User: The target is a helix-turn-helix domain-containing protein from Enterococcus.

Target sequence: MDTLKLIEKDYATLSLEKAAKQLGYNKNYLSNIIKQKTNKNFSTLLTEQRMKQAKFLIESSTLSIGSIIELVGLKNRTNFYKKFEAIYSKTPSAFRKMTEEP

Starting antibody Fv, with heavy (HC) and light (LC) chains each numbered sequentially: VH: EVQLQQSGTVLARPGASVKMSCKASGYTFTNYLTHWVKQRPGQGLEWIGTILIFRGLKSYNQKFKGKAKLTAVTSASTAYMEVSSLTNEDSAVYYCTRQDLRSPISFEYWGQGTSVTVSS VL: DVLMTQTPLSLPVSLGDQASISCRSSQSLLDGDGDNILEWYLQKPGQSPKLLIYKASNLASGVPDRFSGSGSGTDFTLKISRVEAEDLGVYYCFQDKSGKTFGGGTKLEIK

Predicted complex (target, then binder):
């Protein structure tokens, strides 16, 4: 449970190593607990949160897509576009235009 | 009127830390990005990092990860930057800037700068 | 990181001259909307930088129309049609397409 709170608050800079260190766990032990409790690995949970926050910024701001990717802690621009389109069925720019129409 | 008032000049010794402030007025502090920018004497500008309070977002230039720490106190409308393990290369003017989420402009308003001098 | 290269490093002028400053990026600054994510700043002696131009060609509020920006992709130019004394200082280009990177600066000074 404390790991999920860390992901919600610190997703932009968090890693499994940082989470384990902050919570006082062995890295492998933490990884196994997360998988048992959520049926997802740590990296999947982290990426889901980062994508959720990126979508929010795309909808609510005029920040460049590159700036949003960086701000939420993602690094691979191509992978972001691919995953965003898979989830939301539009490019980030097209999605933003759709939500900005009066 | 939008204003960013930065804390005063700091004289520090190598190995110390400095925490500088950027007090915002004239806008809802939590809804805006605050950026920090470094300028060494006679040199160009470097982006250090960004904080956005209402979403808990922080982003750092890789060069400054572990060197700079960005925080804020919402009730005081004040952003802070702490620079640790000071060396002569940390001697610079440090600016805070504001970006509106709905603005196409990265650095719309600038503070007056905080001068940090690290003397051996 | 996107590398930003400005030329010249120093640009001596007489008042009333036209000035032209170049900025070249190592990657295209076009975003998905066709906007160039490039800005120009002026830092006058003893002052904080001030925005002149955003999205490569749009003048910021209060900036005189003797300033203009042009270019797309990787090659950008700032022009001053007639240099005035208050235009002296260091000009920086800045990109926000991928990371946040400033050019090295161009000092506009009286010859």
């Amino acid at each position: 449970m404390d790991t999920l709170k860390l992901i919600e608050k610190d997703y932009a800079t968090l890693s499994l190593e940082k989470a384990a260190k902050q919570l006082g766990y062995n890295k492998n032990y933490l990884s196994n607990i997360i998988k048992q409790k959520t049926n997802k690995n740590f990296s999947t949970l982290l990426t889901e949160q980062r994508m959720k926050q990126a979508k929010f910024l795309i909808e609510s701001s005029t920040l460049s897509i590159g700036s949003i990717i960086e701000l939420v802690g993602l690094k691979n621009r191509t992978n972001f576009y691919k995953k965003f389109e898979a989830i939301y069925s539009k490019t980030p720019s097209a999605f933003r235009k759709m939500t900005e129409e009066p | 009127e939008v204003q960013l008032q930065q804390s005063g000049t700091v004289l520090a010794r190598p190995g110390a830390s400095v925490k500088m402030s950027c007090k915002a007025s004239g806008y809802t502090f939590t809804n805006y990005l605050t950026h920090w920018v470094k300028q060494r004497p006679g040199q160009g500008l470097e982006w250090i990092g960004t904080i956005l309070i209402f979403r808990g977002l922080k982003s750092y230039n890789q060069k400054f990860k572990g060197k700079a720490k960005l925080t804020a106190v919402t009730s005081a409308s004040t952003a802070y930057m702490e620079v640790s393990s000071l060396t002569n290369e940390d001697s610079a003017v440090y600016y805070c800037t504001r970006q509106d989420l709905r603005s196409p402009i990265s650095f719309e308003y600038w503070g007056q700068g905080t001068s940090v001098t690290v003397s051996s | 990181d996107v590398l930003m290269t400005q030329t010249p490093l120093s640009l001596p002028v007489s008042l009333g001259d036209q000035a032209s400053i170049s900025c070249r990026s190592s990657q295209s600054l076009l975003d998905g909307d066709g906007d160039n994510i490039l800005e120009w700043y002026l830092q006058k002696p003893g002052q904080s930088p001030k925005l002149l131009i955003y999205k490569a060609s749009n003048l910021a509020s209060g900036v005189p129309d003797r300033f203009s920006g042009s270019g797309s992709g990787t090659d950008f130019t700032l022009k001053i049609s007639r240099v005035e004394a208050e235009d002296l200082g260091v000009y920086y280009c800045f990109q926000d397409k991928s990371g946040k990177t400033f050019g090295g600066g161009t000092k506009l000074e009286i010859k």

Reply: Every structure and binding outcome here is computed rather than measured.

User: Are LC D33W and LC K100H together expected to increase affinity for the target?

Reply: No, a large decrease is expected. In the starting design, our reference, LC D33 forms a salt bridge with target K97, and LC K100 hydrogen-bonds to target S67. The variant has no reliable modelled placement, so its contacts are unknown. Tryptophan cannot form that salt bridge and histidine has less reach than lysine, but either edit could be responsible.

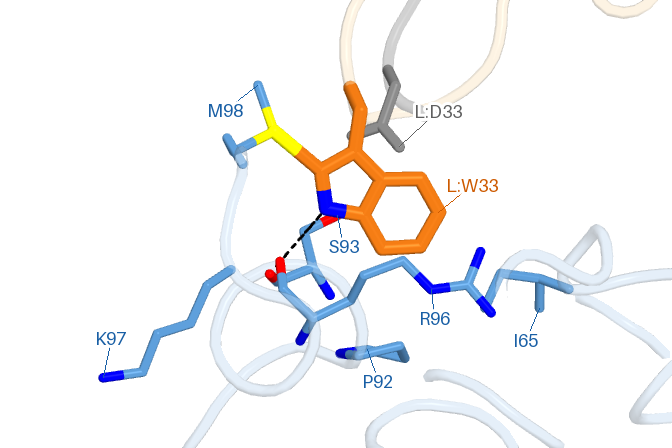
LC D33W near target S93, R96 and K97, with the old side chain gray, the new one orange and target residues blue. Dashes in these pictures mark polar contacts in a single prediction; the description keeps to bonds found in a majority of the models.

User: In the model, does LC G32D tighten or loosen the complex?

Reply: It tightens the modelled complex and becomes the reference. Glycine in this CDR-L1 position only grazes target S93. Aspartate rests against target Y81 and S93, and hydrogen-bonds to Y81, T91 and S93, including the S93 backbone. A short carboxylate probably suits this cluster of hydroxyl and backbone donors.

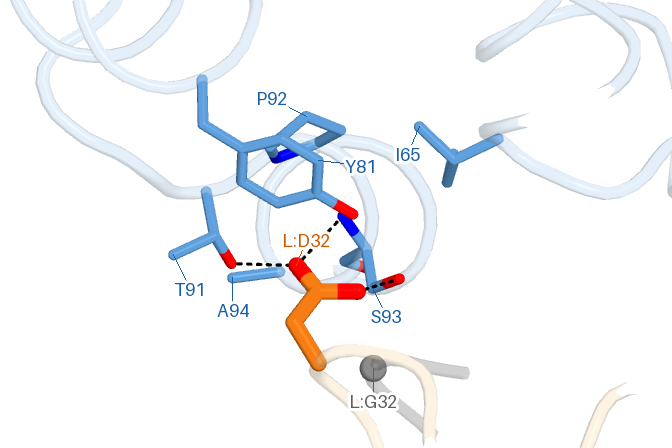
LC G32D beside target Y81, T91 and S93.

User: Statement: HC L33Y would impair recognition of the target. True?

Reply: True, predicted recognition is severely impaired. The CDR-H1 leucine nestles against target L63 and L71, whereas tyrosine yields no dependable model of the complex. A larger, rigid ring with a polar tip may not fit this greasy patch.

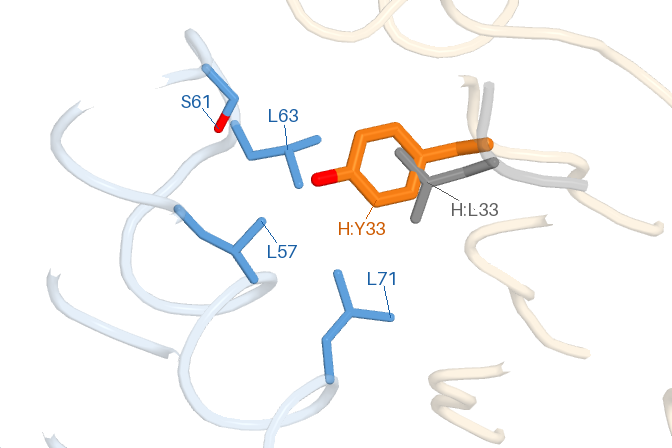
HC L33Y near target L57, L63 and L71.

User: Could LC D96H give the binder a tighter hold?

Reply: No, the predicted hold stays similar, so the reference keeps aspartate. Both residues hydrogen-bond to target S64 through backbone and side chain. This CDR-L3 position seems to need hydrogen bonding more than negative charge.

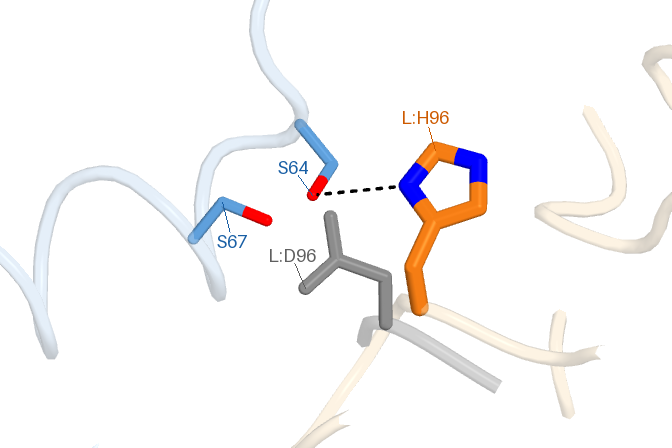
LC D96H beside target S64 and S67.

User: Do LC D32M and LC S98T leave binding intact?

Reply: No, they impair predicted binding and are dropped. Methionine still touches target Y81 but gives up the aspartate's hydrogen bonds. At LC 98, serine skims target E70, and threonine skims E70 and R77. Contacts also shift elsewhere: HC L101 leaves target L63, while HC Y60 meets target T13. The lost polar network is a plausible cause, though neither edit is tested alone.

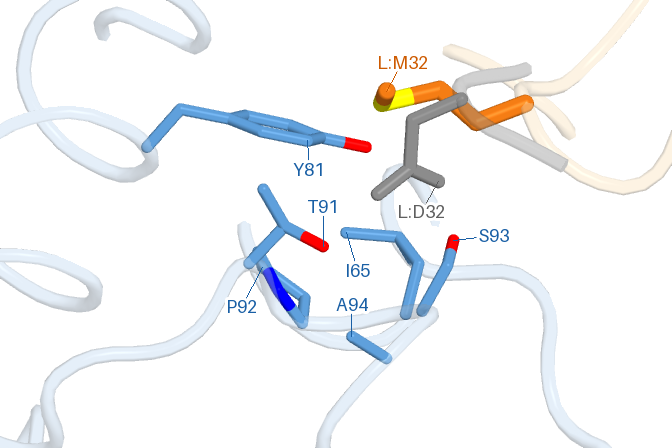
LC D32M beside target Y81, T91 and S93.

User: Is LC G99K expected to increase affinity?

Reply: No, essentially no change is expected, and glycine stays. Its backbone hydrogen bond to target E70 gives way to lysine lying against that residue. Despite the opposite charges, no salt bridge appears, so this may simply be an even trade.

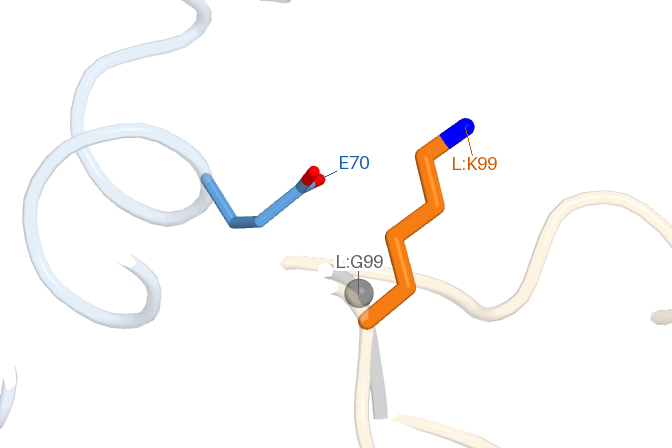
LC G99K beside target E70.

User: Do HC R102Q and LC K100S tighten or loosen the modelled complex?

Reply: They loosen it, so the reference stands. In CDR-H3, the backbone hydrogen bond from HC R102 to target T62 is replaced by one from glutamine to the target S60 backbone. Serine at LC 100 loses the lysine's bond to target S67, probably for lack of reach. LC D32 also loses its bonds to target T91 and the S93 backbone. Although LC D33 gains a salt bridge to target K97, the net loss could stem from either edit.

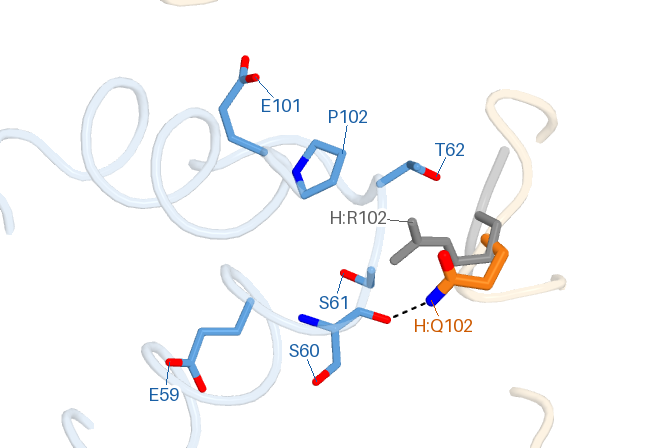
HC R102Q near target E59, S60, S61 and T62.

User: Statement: HC R55K would impair recognition. True?

Reply: Not true; predicted recognition improves, and this variant becomes the reference. Both arginine and lysine in this CDR-H2 position hydrogen-bond to target Q53 and lie against target F56, so the local contacts don't explain the gain. Farther away, LC D33 forms its salt bridge with target K97, and HC K65 no longer sits near the like-charged target K75. Those shifts may contribute.

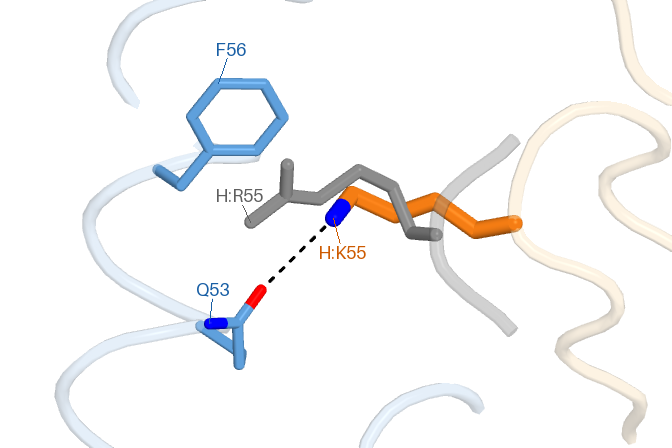
HC R55K beside target Q53 and F56.

User: Could HC R102K give a tighter hold?

Reply: No, the modelled hold is about the same, and arginine stays. Lysine keeps the backbone hydrogen bond to target T62, and bonds to the backbone of target S60 where arginine leans on that residue. Either long, basic side chain appears to serve.

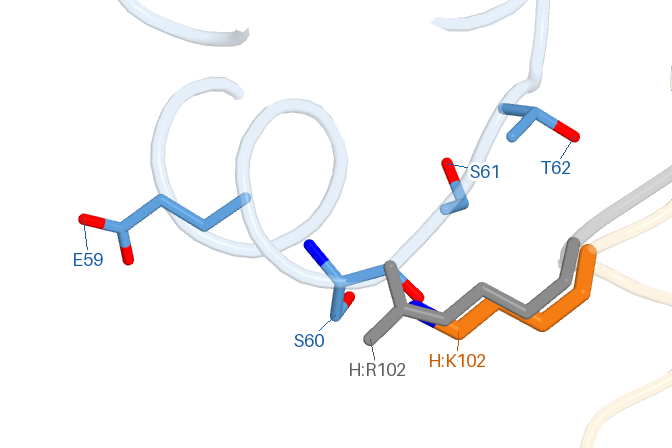
HC R102K near target S60 and T62.

User: Does HC K55Y leave binding intact?

Reply: No, predicted binding weakens, so lysine stays. Tyrosine still meets target F56 but loses the hydrogen bond to target Q53. A flexible chain ending in a donor can reach both, which a rigid ring apparently cannot.

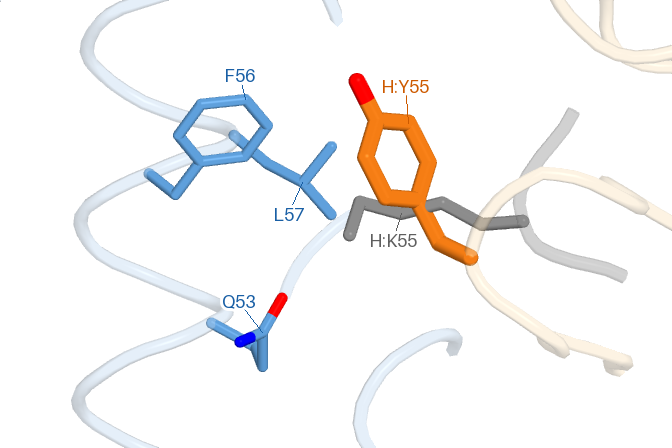
HC K55Y beside target Q53, F56 and L57.

User: Is HC L57W expected to increase affinity?

Reply: No, a decrease is expected, and the reference is unchanged. The CDR-H2 leucine contacts target Y11 and L71. Tryptophan spreads across target Y11, A12, Q53 and L57 but leaves L71, which HC L33 picks up. Meanwhile HC K55 loses both target Q53 and F56. The broad ring may gain surface by displacing a useful neighbor.

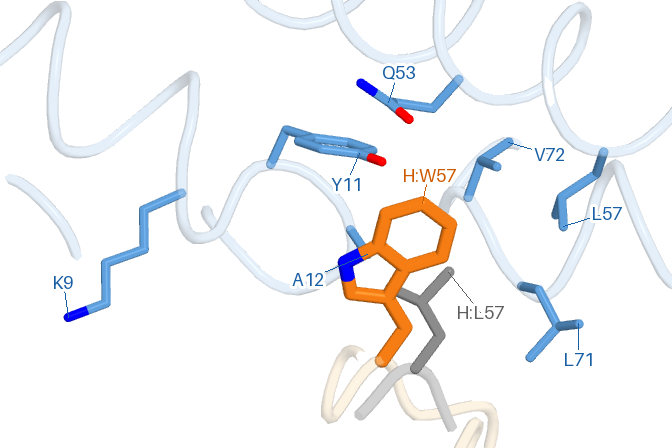
HC L57W among target Y11, A12, Q53, L57 and L71.

User: In the model, do HC R102Y and LC D96Q tighten or loosen the complex?

Reply: They loosen the modelled complex and are not kept. Tyrosine lies along target S60 and S61 and bonds to the S60 backbone, but the backbone bond to target T62 disappears. Glutamine keeps the aspartate's backbone bond to target S64 and its bond to S67, while losing the side-chain bond to S64. LC D32 also slips from target T91 and the S93 backbone. A new salt bridge between LC K100 and target E70 apparently doesn't compensate, and the two edits' effects can't be separated.

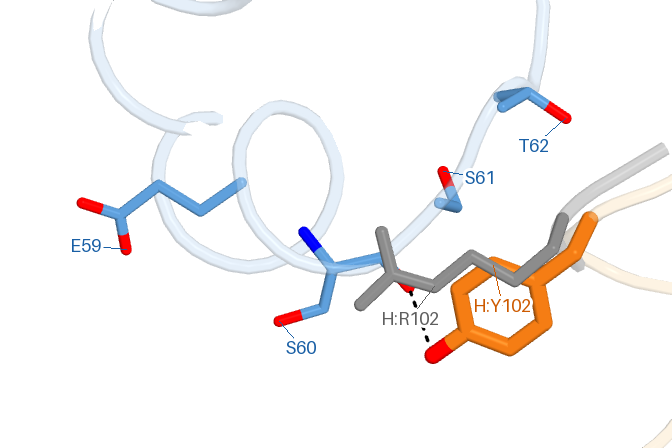
HC R102Y near target S60, S61 and T62.

User: Statement: HC K55N with LC G99N would impair recognition. True?

Reply: True, predicted recognition suffers, so the reference stands. Asparagine at HC 55 loses touch with target Q53 and F56, while at LC 99 it preserves glycine's backbone bond to target E70. LC K100 gains a salt bridge to E70, but HC L57 leaves target L71 and LC D32 loses its bond to target Y81. Too short a side chain at HC 55 would fit the earlier results, though this pair doesn't prove it.

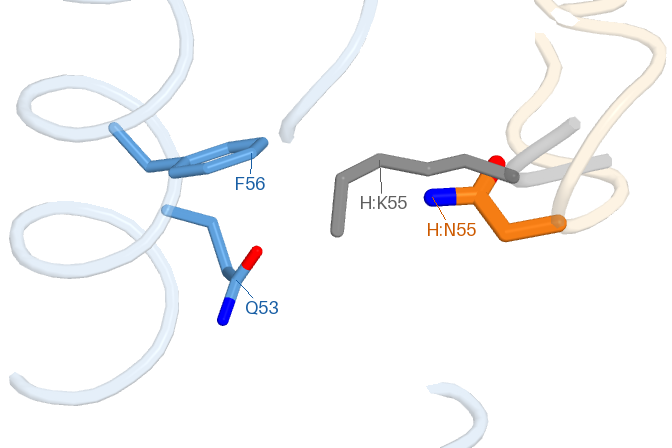
HC K55N near target Q53 and F56.

User: Could LC D32S and LC G99R give a tighter hold?

Reply: No, the predicted hold is far looser, and both are dropped. Of the aspartate's network with target Y81, T91 and S93, serine keeps only a hydrogen bond to S93. Arginine loses glycine's backbone bond to target E70 and hardly reaches that residue. LC D96 also loses its side-chain bond to target S64. As with methionine, replacing LC D32 accompanies a decline, but the second edit may share the blame.

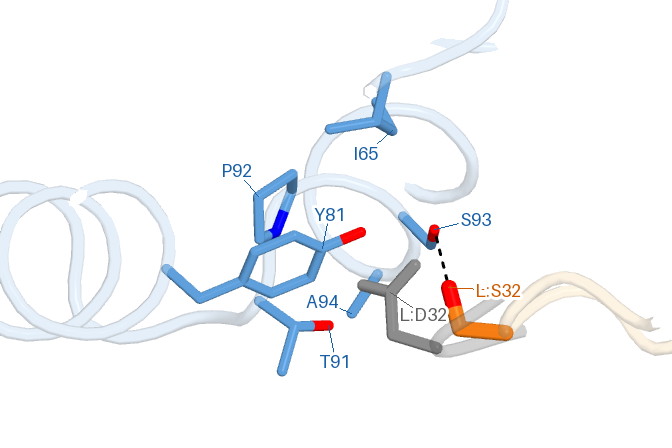
LC D32S beside target Y81, T91 and S93.

User: Does HC L57F leave binding intact?

Reply: No, it greatly impairs predicted binding, so leucine stays. Phenylalanine keeps target Y11 but trades target L71 for target L57, with HC L33 again picking up L71. Across the interface, LC D32 and LC D33 lose some contact with target T91 and S93. Both aromatics tried here abandon L71, suggesting that leucine's branched shape fits better. The contacts don't clearly explain why the smaller ring fares worse.

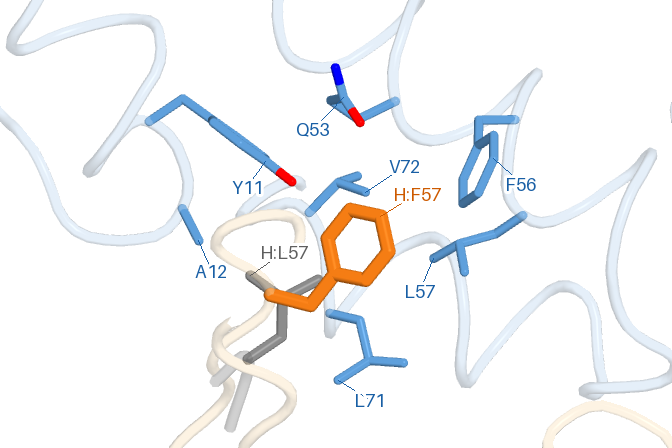
HC L57F among target Y11, L57 and L71.

User: Are HC D100K and LC K97Y expected to increase affinity?

Reply: Yes, an increase is expected, and both enter the reference. LC K97 in CDR-L3 places its positive charge beside target R77. Tyrosine removes that pairing, keeps the backbone hydrogen bond and close contact, and adds a side-chain hydrogen bond to R77. Neither residue at HC 100 touches the target consistently, though nearby HC R102 loses its backbone bond to target T62. Relief of charge repulsion is a plausible explanation, but an indirect effect of HC D100K can't be excluded.

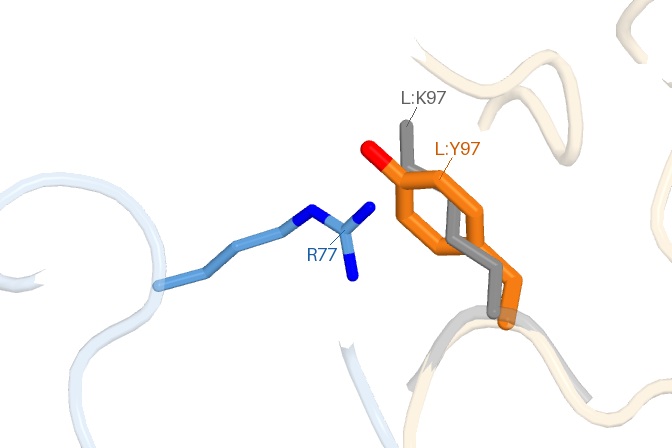
LC K97Y beside target R77.

User: Which design is best overall, and what does this target want from a binder?

Reply: The best carries LC G32D, HC R55K, HC D100K and LC K97Y. It has a confidently modelled interface and is predicted to bind far better than the start.

Its sequence is: VH: EVQLQQSGTVLARPGASVKMSCKASGYTFTNYLTHWVKQRPGQGLEWIGTILIFKGLKSYNQKFKGKAKLTAVTSASTAYMEVSSLTNEDSAVYYCTRQKLRSPISFEYWGQGTSVTVSS VL: DVLMTQTPLSLPVSLGDQASISCRSSQSLLDDDGDNILEWYLQKPGQSPKLLIYKASNLASGVPDRFSGSGSGTDFTLKISRVEAEDLGVYYCFQDYSGKTFGGGTKLEIK

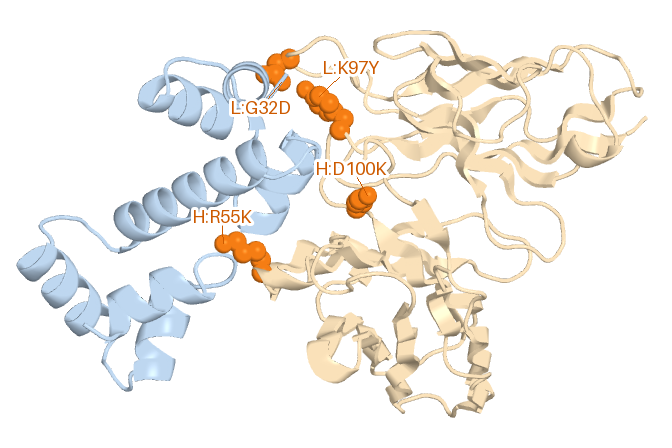
The whole final complex, with the target pale blue, the binder pale orange and side chains that differ from the start as orange spheres.

On the heavy chain, the predictions favor leucines at HC 33 and HC 57 against target L63, Y11 and L71, and disfavor the aromatic replacements tried there. HC 55 does best with a long, flexible donor that reaches target Q53 while lying on F56, with lysine ahead of arginine. CDR-H3 holds target T62 through the backbones of HC L101 and HC S103, and HC 102 accepts arginine or lysine.

On the light chain, the predictions favor aspartate at LC 32 to engage target Y81, T91 and S93, and a hydrogen-bonding residue at LC 96 for target S64. Tyrosine at LC 97 appears to suit target R77, although it is tested only alongside HC D100K. LC D33 near target K97 and LC K100 at target S67 are worth keeping, again on evidence from paired edits.

The modelled results argue against adding bulk to the leucine patch, giving up the polar network at LC 32 and, more tentatively, facing target R77 with a positive charge.